# Side-chain substitutions in a nanobody against a NimA-like flavoprotein

The surface covered by this nanobody took in a histidine-bearing helix near the target's N-terminus, neighbouring strands displaying tyrosine and methionine, and several loops, with acidic side chains scattered among them. The target was a NimA-like, FMN-containing nitroimidazole reductase from Bacillales.

Target sequence: MYSSIRLKLRECTEESAIQHFLEHAEKGFLGLSADDTPYVVPLNFVWRENAIYFHGAAEGRKVDYMQRNARGCFTVSQSYGTLTSPVPAHIDTAYMSVMLFGRLSTVDTLEEATSVMQAMIDKYMPGFYNKPLAAQHLDKHRSSLGSRTMIYKLAVESMSAKSNALQDELLFHPGMTLQDQIAKKTL

Starting nanobody sequence: EVQLVESGGGLVQAGGSLRLSCAASGFSFSPLQMDWYRQAPGKQRVVVASINIDDRLTYSNSVKGRFTISRDNAKNTVYLQMNSLKPEDTAVYYCAALSFAPGKNKIKLYWGQGTQVTVSS

Structure prediction before any mutation:
Amino acid sequence: MYSSIRLKLRECTEESAIQHFLEHAEKGFLGLSADDTPYVVPLNFVWRENAIYFHGAAEGRKVDYMQRNARGCFTVSQSYGTLTSPVPAHIDTAYMSVMLFGRLSTVDTLEEATSVMQAMIDKYMPGFYNKPLAAQHLDKHRSSLGSRTMIYKLAVESMSAKSNALQDELLFHPGMTLQDQIAKKTL
Amino acid sequence: EVQLVESGGGLVQAGGSLRLSCAASGFSFSPLQMDWYRQAPGKQRVVVASINIDDRLTYSNSVKGRFTISRDNAKNTVYLQMNSLKPEDTAVYYCAALSFAPGKNKIKLYWGQGTQVTVSS
Repeated sequence: MYSSIRLKLRECTEESAIQHFLEHAEKGFLGLSADDTPYVVPLNFVWRENAIYFHGAAEGRKVDYMQRNARGCFTVSQSYGTLTSPVPAHIDTAYMSVMLFGRLSTVDTLEEATSVMQAMIDKYMPGFYNKPLAAQHLDKHRSSLGSRTMIYKLAVESMSAKSNALQDELLFHPGMTLQDQIAKKTL
Repeated sequence: EVQLVESGGGLVQAGGSLRLSCAASGFSFSPLQMDWYRQAPGKQRVVVASINIDDRLTYSNSVKGRFTISRDNAKNTVYLQMNSLKPEDTAVYYCAALSFAPGKNKIKLYWGQGTQVTVSS
């Protein structure tokens, strides 16, 4: 059970909005655990076919954790601003977040790895290359780089989404003061 | 009620230009992100350009350097300037908005009805 009952009032329910959010978000955080020790890493990623894909080195602490426990949690969050209040305890944030749970694995076929790397190029470096990535180039680059680069997959088994509405009239901007807001109201 | 209305499509010769507009209305809050998608005959709908609430822009590889997305927040309107048009740009172009539903704490993806762009040789 991965959904939080405490946050149900803020739960985002529309599937197409979740898919769109995951497709466009720039960075997420991968939660790992091994021997009751948590480890969290920020990652660039792509969302495809109910999975999170990312690239990384073939060895290191992240890889050690994944090998010892293939279960992971991937969190994507976006703030849309701070919602002001005359009462400090009522200050809030407009946001959307998605938490994804599943199993981690390595992308083993060259065809899938090429497709995923092309999706990463399209997302993070749009238009930088004139032509699509060829599978032969990916295989060559993986072997010729100073560190080995692997493609990893989180196959999503469950997810939860939460949001808090943006309210334009409450949205904080630098220079805004409570006094100015009170003065506008009395006019 | 939320509405997205595209305009500016039409027939144009290869190498020409068009400017698409998407007028948004009925939102209680500013859209979090606005996109242009296109759907070529017999193909899936794909994103072409996006602008988020922070004015961060993204483009598909096939249009980078030829198309420009922009926004007028005062009019709640998003534009797609399409230059150096090619026959492969022929498609129905759709506007999409990611936004909170009016009066609700839920995020929804909204779609316009689309505008046809046809680029002839």

All structures and binding effects described here were computed, and none should be taken as an experimental result. Residues are numbered sequentially along each chain, not by an antibody convention. Each candidate was made from the best design so far and compared with it.

1. In the model, L32→F in CDR1 rendered the binder less sticky toward the target. Leucine had rested against target Y80, whereas the phenylalanine variant could not be placed reliably. The larger ring may have been hard to accommodate there. Leucine was retained.

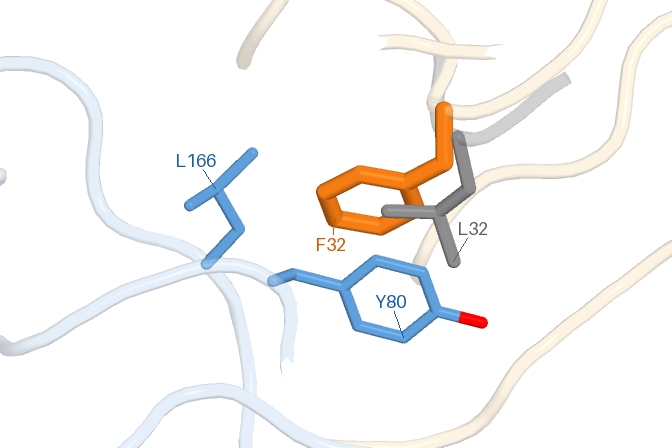
L32→F laid onto the earlier design's pose, with the old side chain gray, the new one orange, and target Y80 and L166 blue. Here and below, any dashes link polar atoms that lie close in one sampled model; the text follows the consensus of the predictions, so the two can differ.

2. Binding was evaluated for Q33→F in CDR1 together with R56→K in CDR2, a pair predicted to help. Phenylalanine gave up glutamine's hydrogen bond to target H24 but still lay against H20 and H24, while lysine preserved the salt bridge to target E26. An aromatic face plausibly suited the two histidine rings, although neither substitution was tested alone. Both were carried forward.

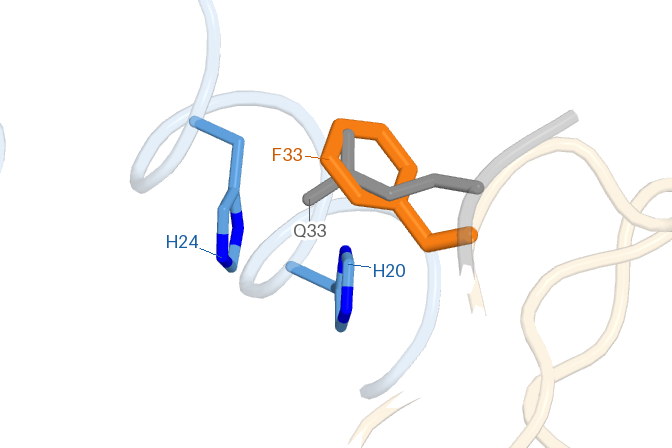
Q33→F beside target H20 and H24.

3. With F29→S in CDR1, the modelled complex seemed far more tightly bound. Phenylalanine had touched target L166 and Q167. Serine touched only L166, but the backbone of neighbouring binder S30 gained a hydrogen bond to target D168. Removing bulk may have let the loop settle more comfortably. Serine was kept.

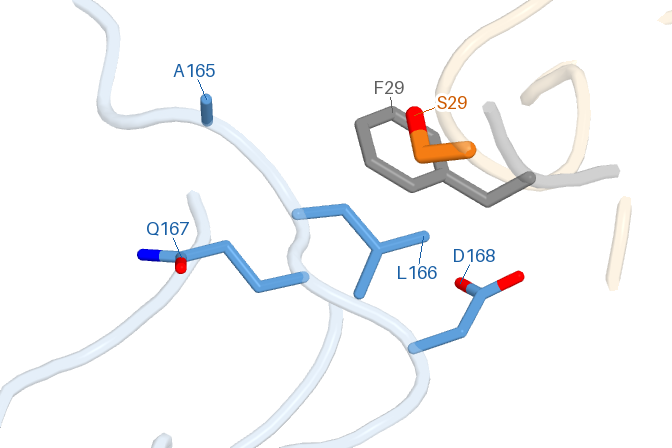
F29→S near target A165, L166, Q167 and D168.

4. Were S29→Y adopted, the prediction was that the target would be held more weakly. Tyrosine reached target A165 and Q167 as well as L166, so broader contact brought no benefit. Both aromatic residues had ranked below serine, suggesting a preference for a small side chain. Serine stayed.

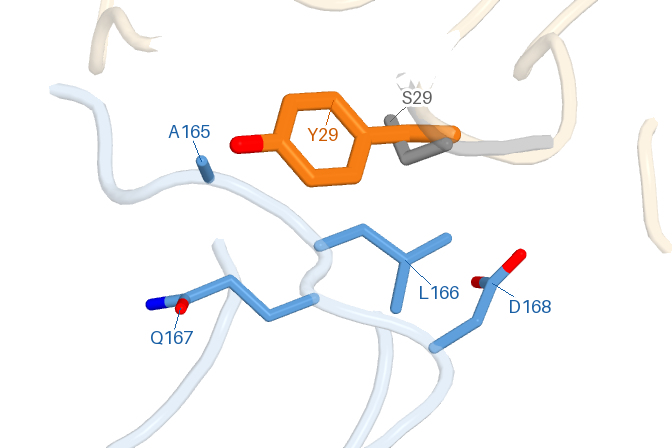
S29→Y alongside target A165 through D168.

5. With F33→E in CDR1, the binder appeared in the model to bind less tightly. Glutamate contacted target H20 and H24 and formed a hydrogen bond to H24, as glutamine had. That bond probably did not repay the loss of the ring and the cost of drawing a carboxylate partly out of water. Phenylalanine was retained.

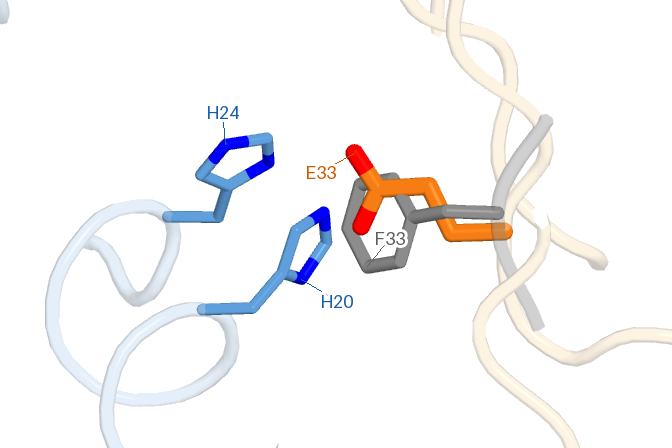
F33→E with target H20 and H24.

6. The I107→K variant, altered in CDR3, was predicted to bind far less strongly than the best design so far. Isoleucine had nestled against target A17, M96 and S163, and no dependable arrangement emerged with lysine. A charged group was presumably ill suited to this largely nonpolar patch. The candidate was set aside.

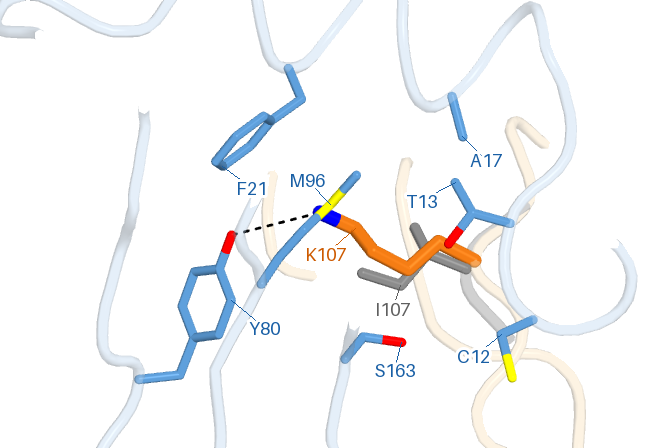
I107→K amid target residues including A17, F21, M96 and S163.

7. I107→W rendered the modelled binder far less sticky toward the target. Tryptophan met the same target residues as isoleucine and added a hydrogen bond to S163, while binder S29 gained one to the backbone of target L166. These contacts did not explain the loss, though the large ring may have strained the fit. Isoleucine remained.

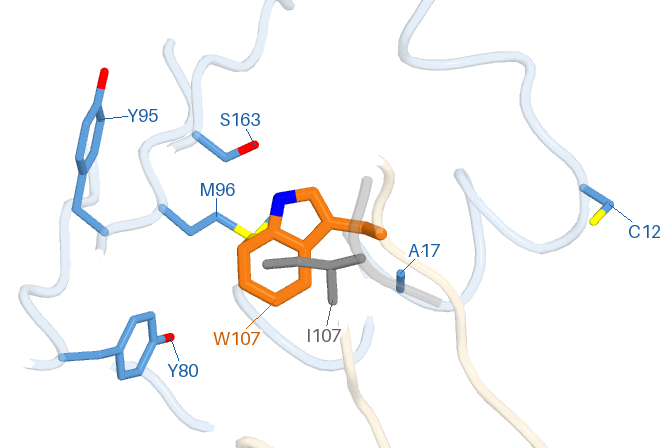
I107→W among target A17, Y80, Y95, M96 and S163.

8. Binding was computed for L32→V in CDR1, which neither helped nor hurt appreciably. Valine maintained the contact with target Y80. Elsewhere, binder F100 reached Y80 and binder S29 hydrogen-bonded to the backbone of target L166, but binder I107 lost touch with target A17 and binder L109 lost its backbone hydrogen bond to target E14. The gains and losses may have cancelled, and leucine was kept.

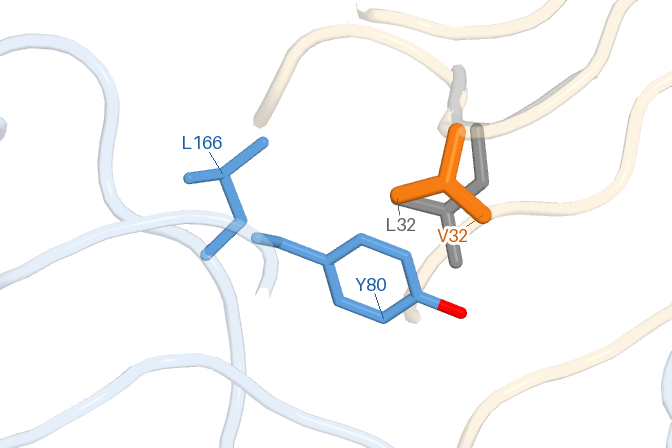
L32→V near target Y80 and L166.

9. With K108→N in CDR3, the predicted complex seemed about as tightly bound as before. Asparagine lay against target E14, as lysine had, which suggested that a positive charge was dispensable despite the acidic neighbour. The substitution was not taken up.

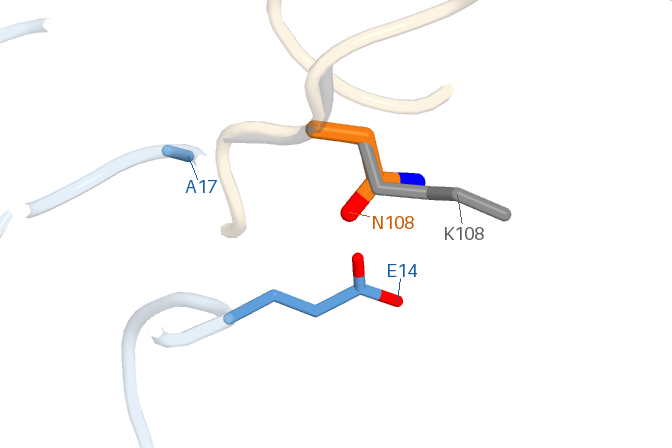
K108→N beside target E14 and A17.

10. Were K108→R adopted, the target was expected to be held about equally tightly. Arginine kept the contact with target E14 and added a salt bridge to it. Such pairs often yield little net gain because both charges must shed water, which may have been the case here. Lysine stayed.

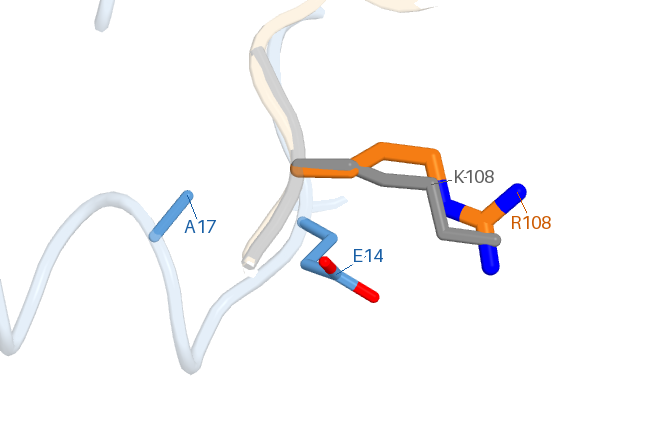
K108→R with target E14 and A17.

11. With L32→Q in CDR1 and L109→N in CDR3, the binder appeared to bind far less tightly in the prediction. Binder L32 had leaned on target Y80, while L109 had touched target H20 and hydrogen-bonded through its backbone to target E14. The variant's placement was uncertain. Exchanging two leucines for polar amides probably sacrificed hydrophobic contact, but the share due to each was unknown. Neither was kept.

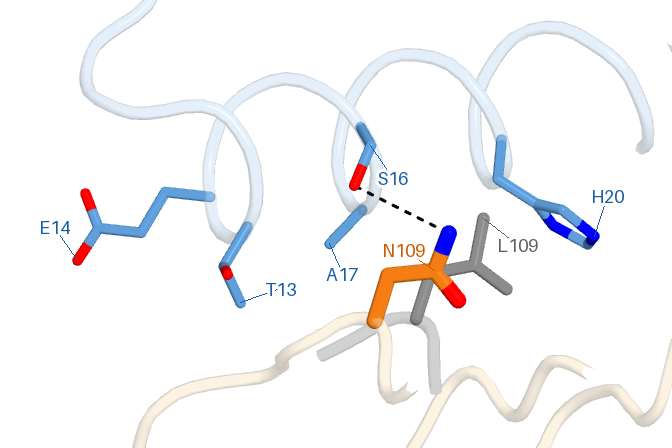
L109→N near target E14, S16, A17 and H20.

12. The I107→V variant was computed to bind more strongly than the best design so far. Valine, one carbon smaller, preserved the contacts with target A17 and M96 and relinquished that with S163. Taken with the lysine and tryptophan results, this pointed to a site suited to a compact, nonpolar side chain. Valine was carried forward.

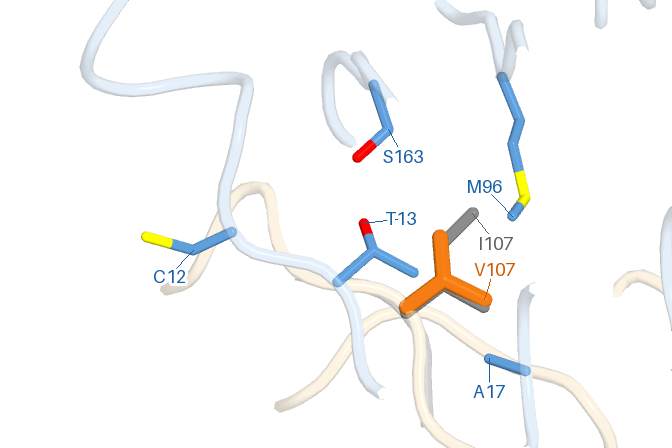
I107→V among target C12, T13, A17, M96 and S163.

13. Together, Y59→F in CDR2 and F100→D in CDR3 rendered the binder far less sticky in the model. Binder residue 59 only grazed target P126 in either form. F100 had spanned target S163 through L166, whereas aspartate touched A165 and hydrogen-bonded to the L166 backbone. Binder N105 also lost its contact with target N164 and its hydrogen bond to the A165 backbone. The contact losses clustered around position 100, although the pairing left the cause unproven. Both substitutions were dropped.

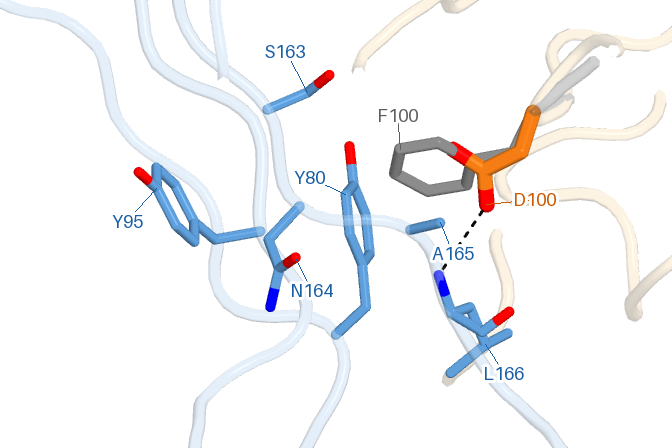
F100→D beside target Y80, Y95 and S163 through L166.

14. Binding was evaluated for F33→L in CDR1 with F100→V in CDR3, a combination predicted to hurt greatly. The first ring had covered target H20 and H24 and the second target S163 through L166. Without them, no trustworthy bound position was found. Smaller hydrophobic groups apparently could not replace at least one of these rings, and both phenylalanines stayed.

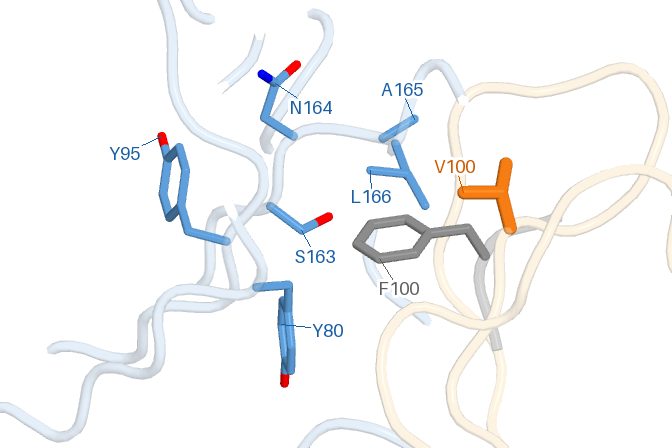
F100→V with target Y80, Y95 and S163 through L166.

15. With D54→F in CDR2 and K106→T in CDR3, the computed complex seemed more tightly bound. Aspartate had lacked a steady partner, whereas phenylalanine lay against target Q78 and Y80. Threonine extended lysine's contact with target C12 to E11 and T13. Binder V107 gained a backbone hydrogen bond to T13, and binder F100 exchanged contact with target S163 for Y80. New aromatic packing, a closer fit of CDR3, or both could have contributed. The pair was kept.

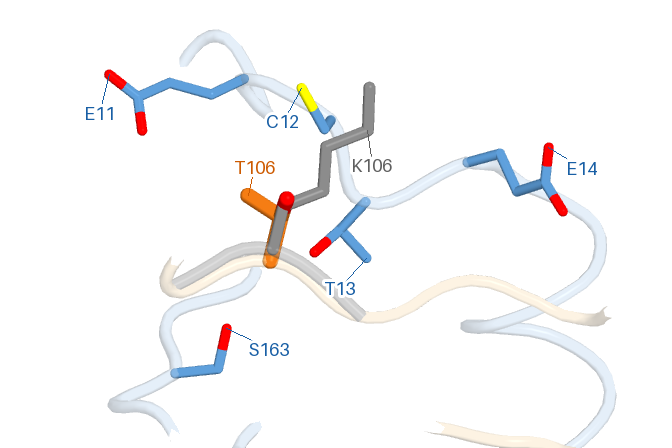
K106→T near target E11, C12, T13, E14 and S163.

16. Were S30→A adopted in CDR1, the target was predicted to be held about as tightly as before. Alanine kept the backbone hydrogen bond to target D168 but lacked the one made by serine's hydroxyl, and binder D35 lost its packing against target H20. The hydroxyl therefore seemed to contribute little. Serine was left in place.

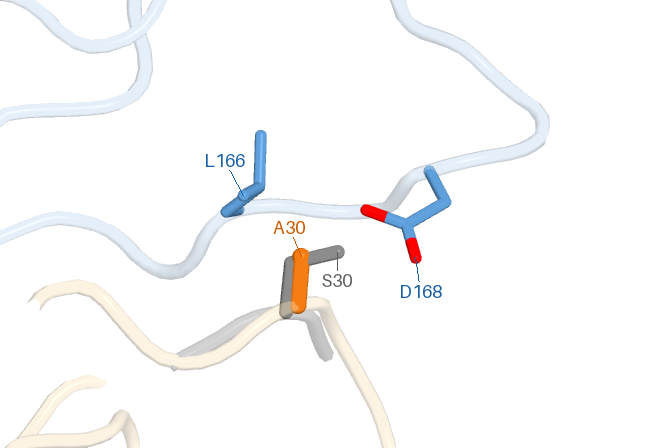
S30→A beside target L166 and D168.

The best design overall was candidate 15, which carried F29→S, Q33→F, D54→F, R56→K, K106→T and I107→V. It was predicted to bind far more tightly than the starting nanobody, and its interface was modelled with confidence.

Final nanobody sequence: EVQLVESGGGLVQAGGSLRLSCAASGFSSSPLFMDWYRQAPGKQRVVVASINIFDKLTYSNSVKGRFTISRDNAKNTVYLQMNSLKPEDTAVYYCAALSFAPGKNTVKLYWGQGTQVTVSS

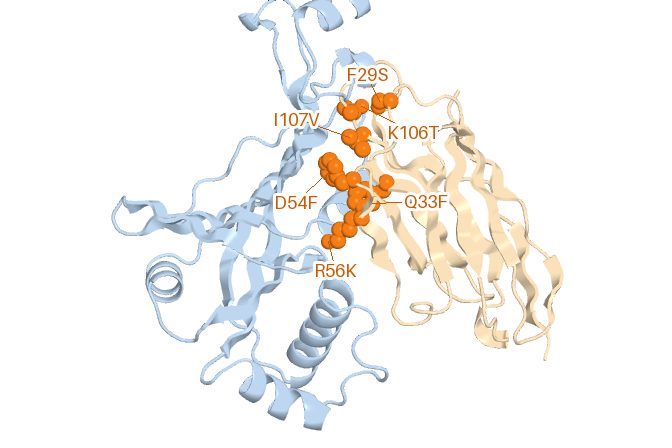
The whole final complex, with the target pale blue, the binder pale orange and the side chains that differ from the start as orange spheres.

Against this target, the predictions favored nonpolar side chains sized to their sites. The binder fared best with phenylalanine at 33 against target H20 and H24, phenylalanine at 100 against target Y80 and N164 through L166, and compact valine at 107 against target A17 and M96. Leucine or valine served at 32 beside target Y80, and small serine at 29 beside target L166. Binder F54 and T106 were favored as a pair. The best design also retained L109 against the target helix, a salt bridge from position 56 to target E26, and hydrogen bonds from binder D35, S50, N61 and N105, although none of these was tested separately.

The predictions argued against bulky rings at binder positions 29, 32 and 107, glutamate at 33 and lysine at 107, as well as the combinations that removed F100 or made both 32 and 109 polar. Positions 30 and 108 tolerated the changes tried. An extra side-chain hydrogen bond or salt bridge was, by itself, a poor guide to predicted affinity.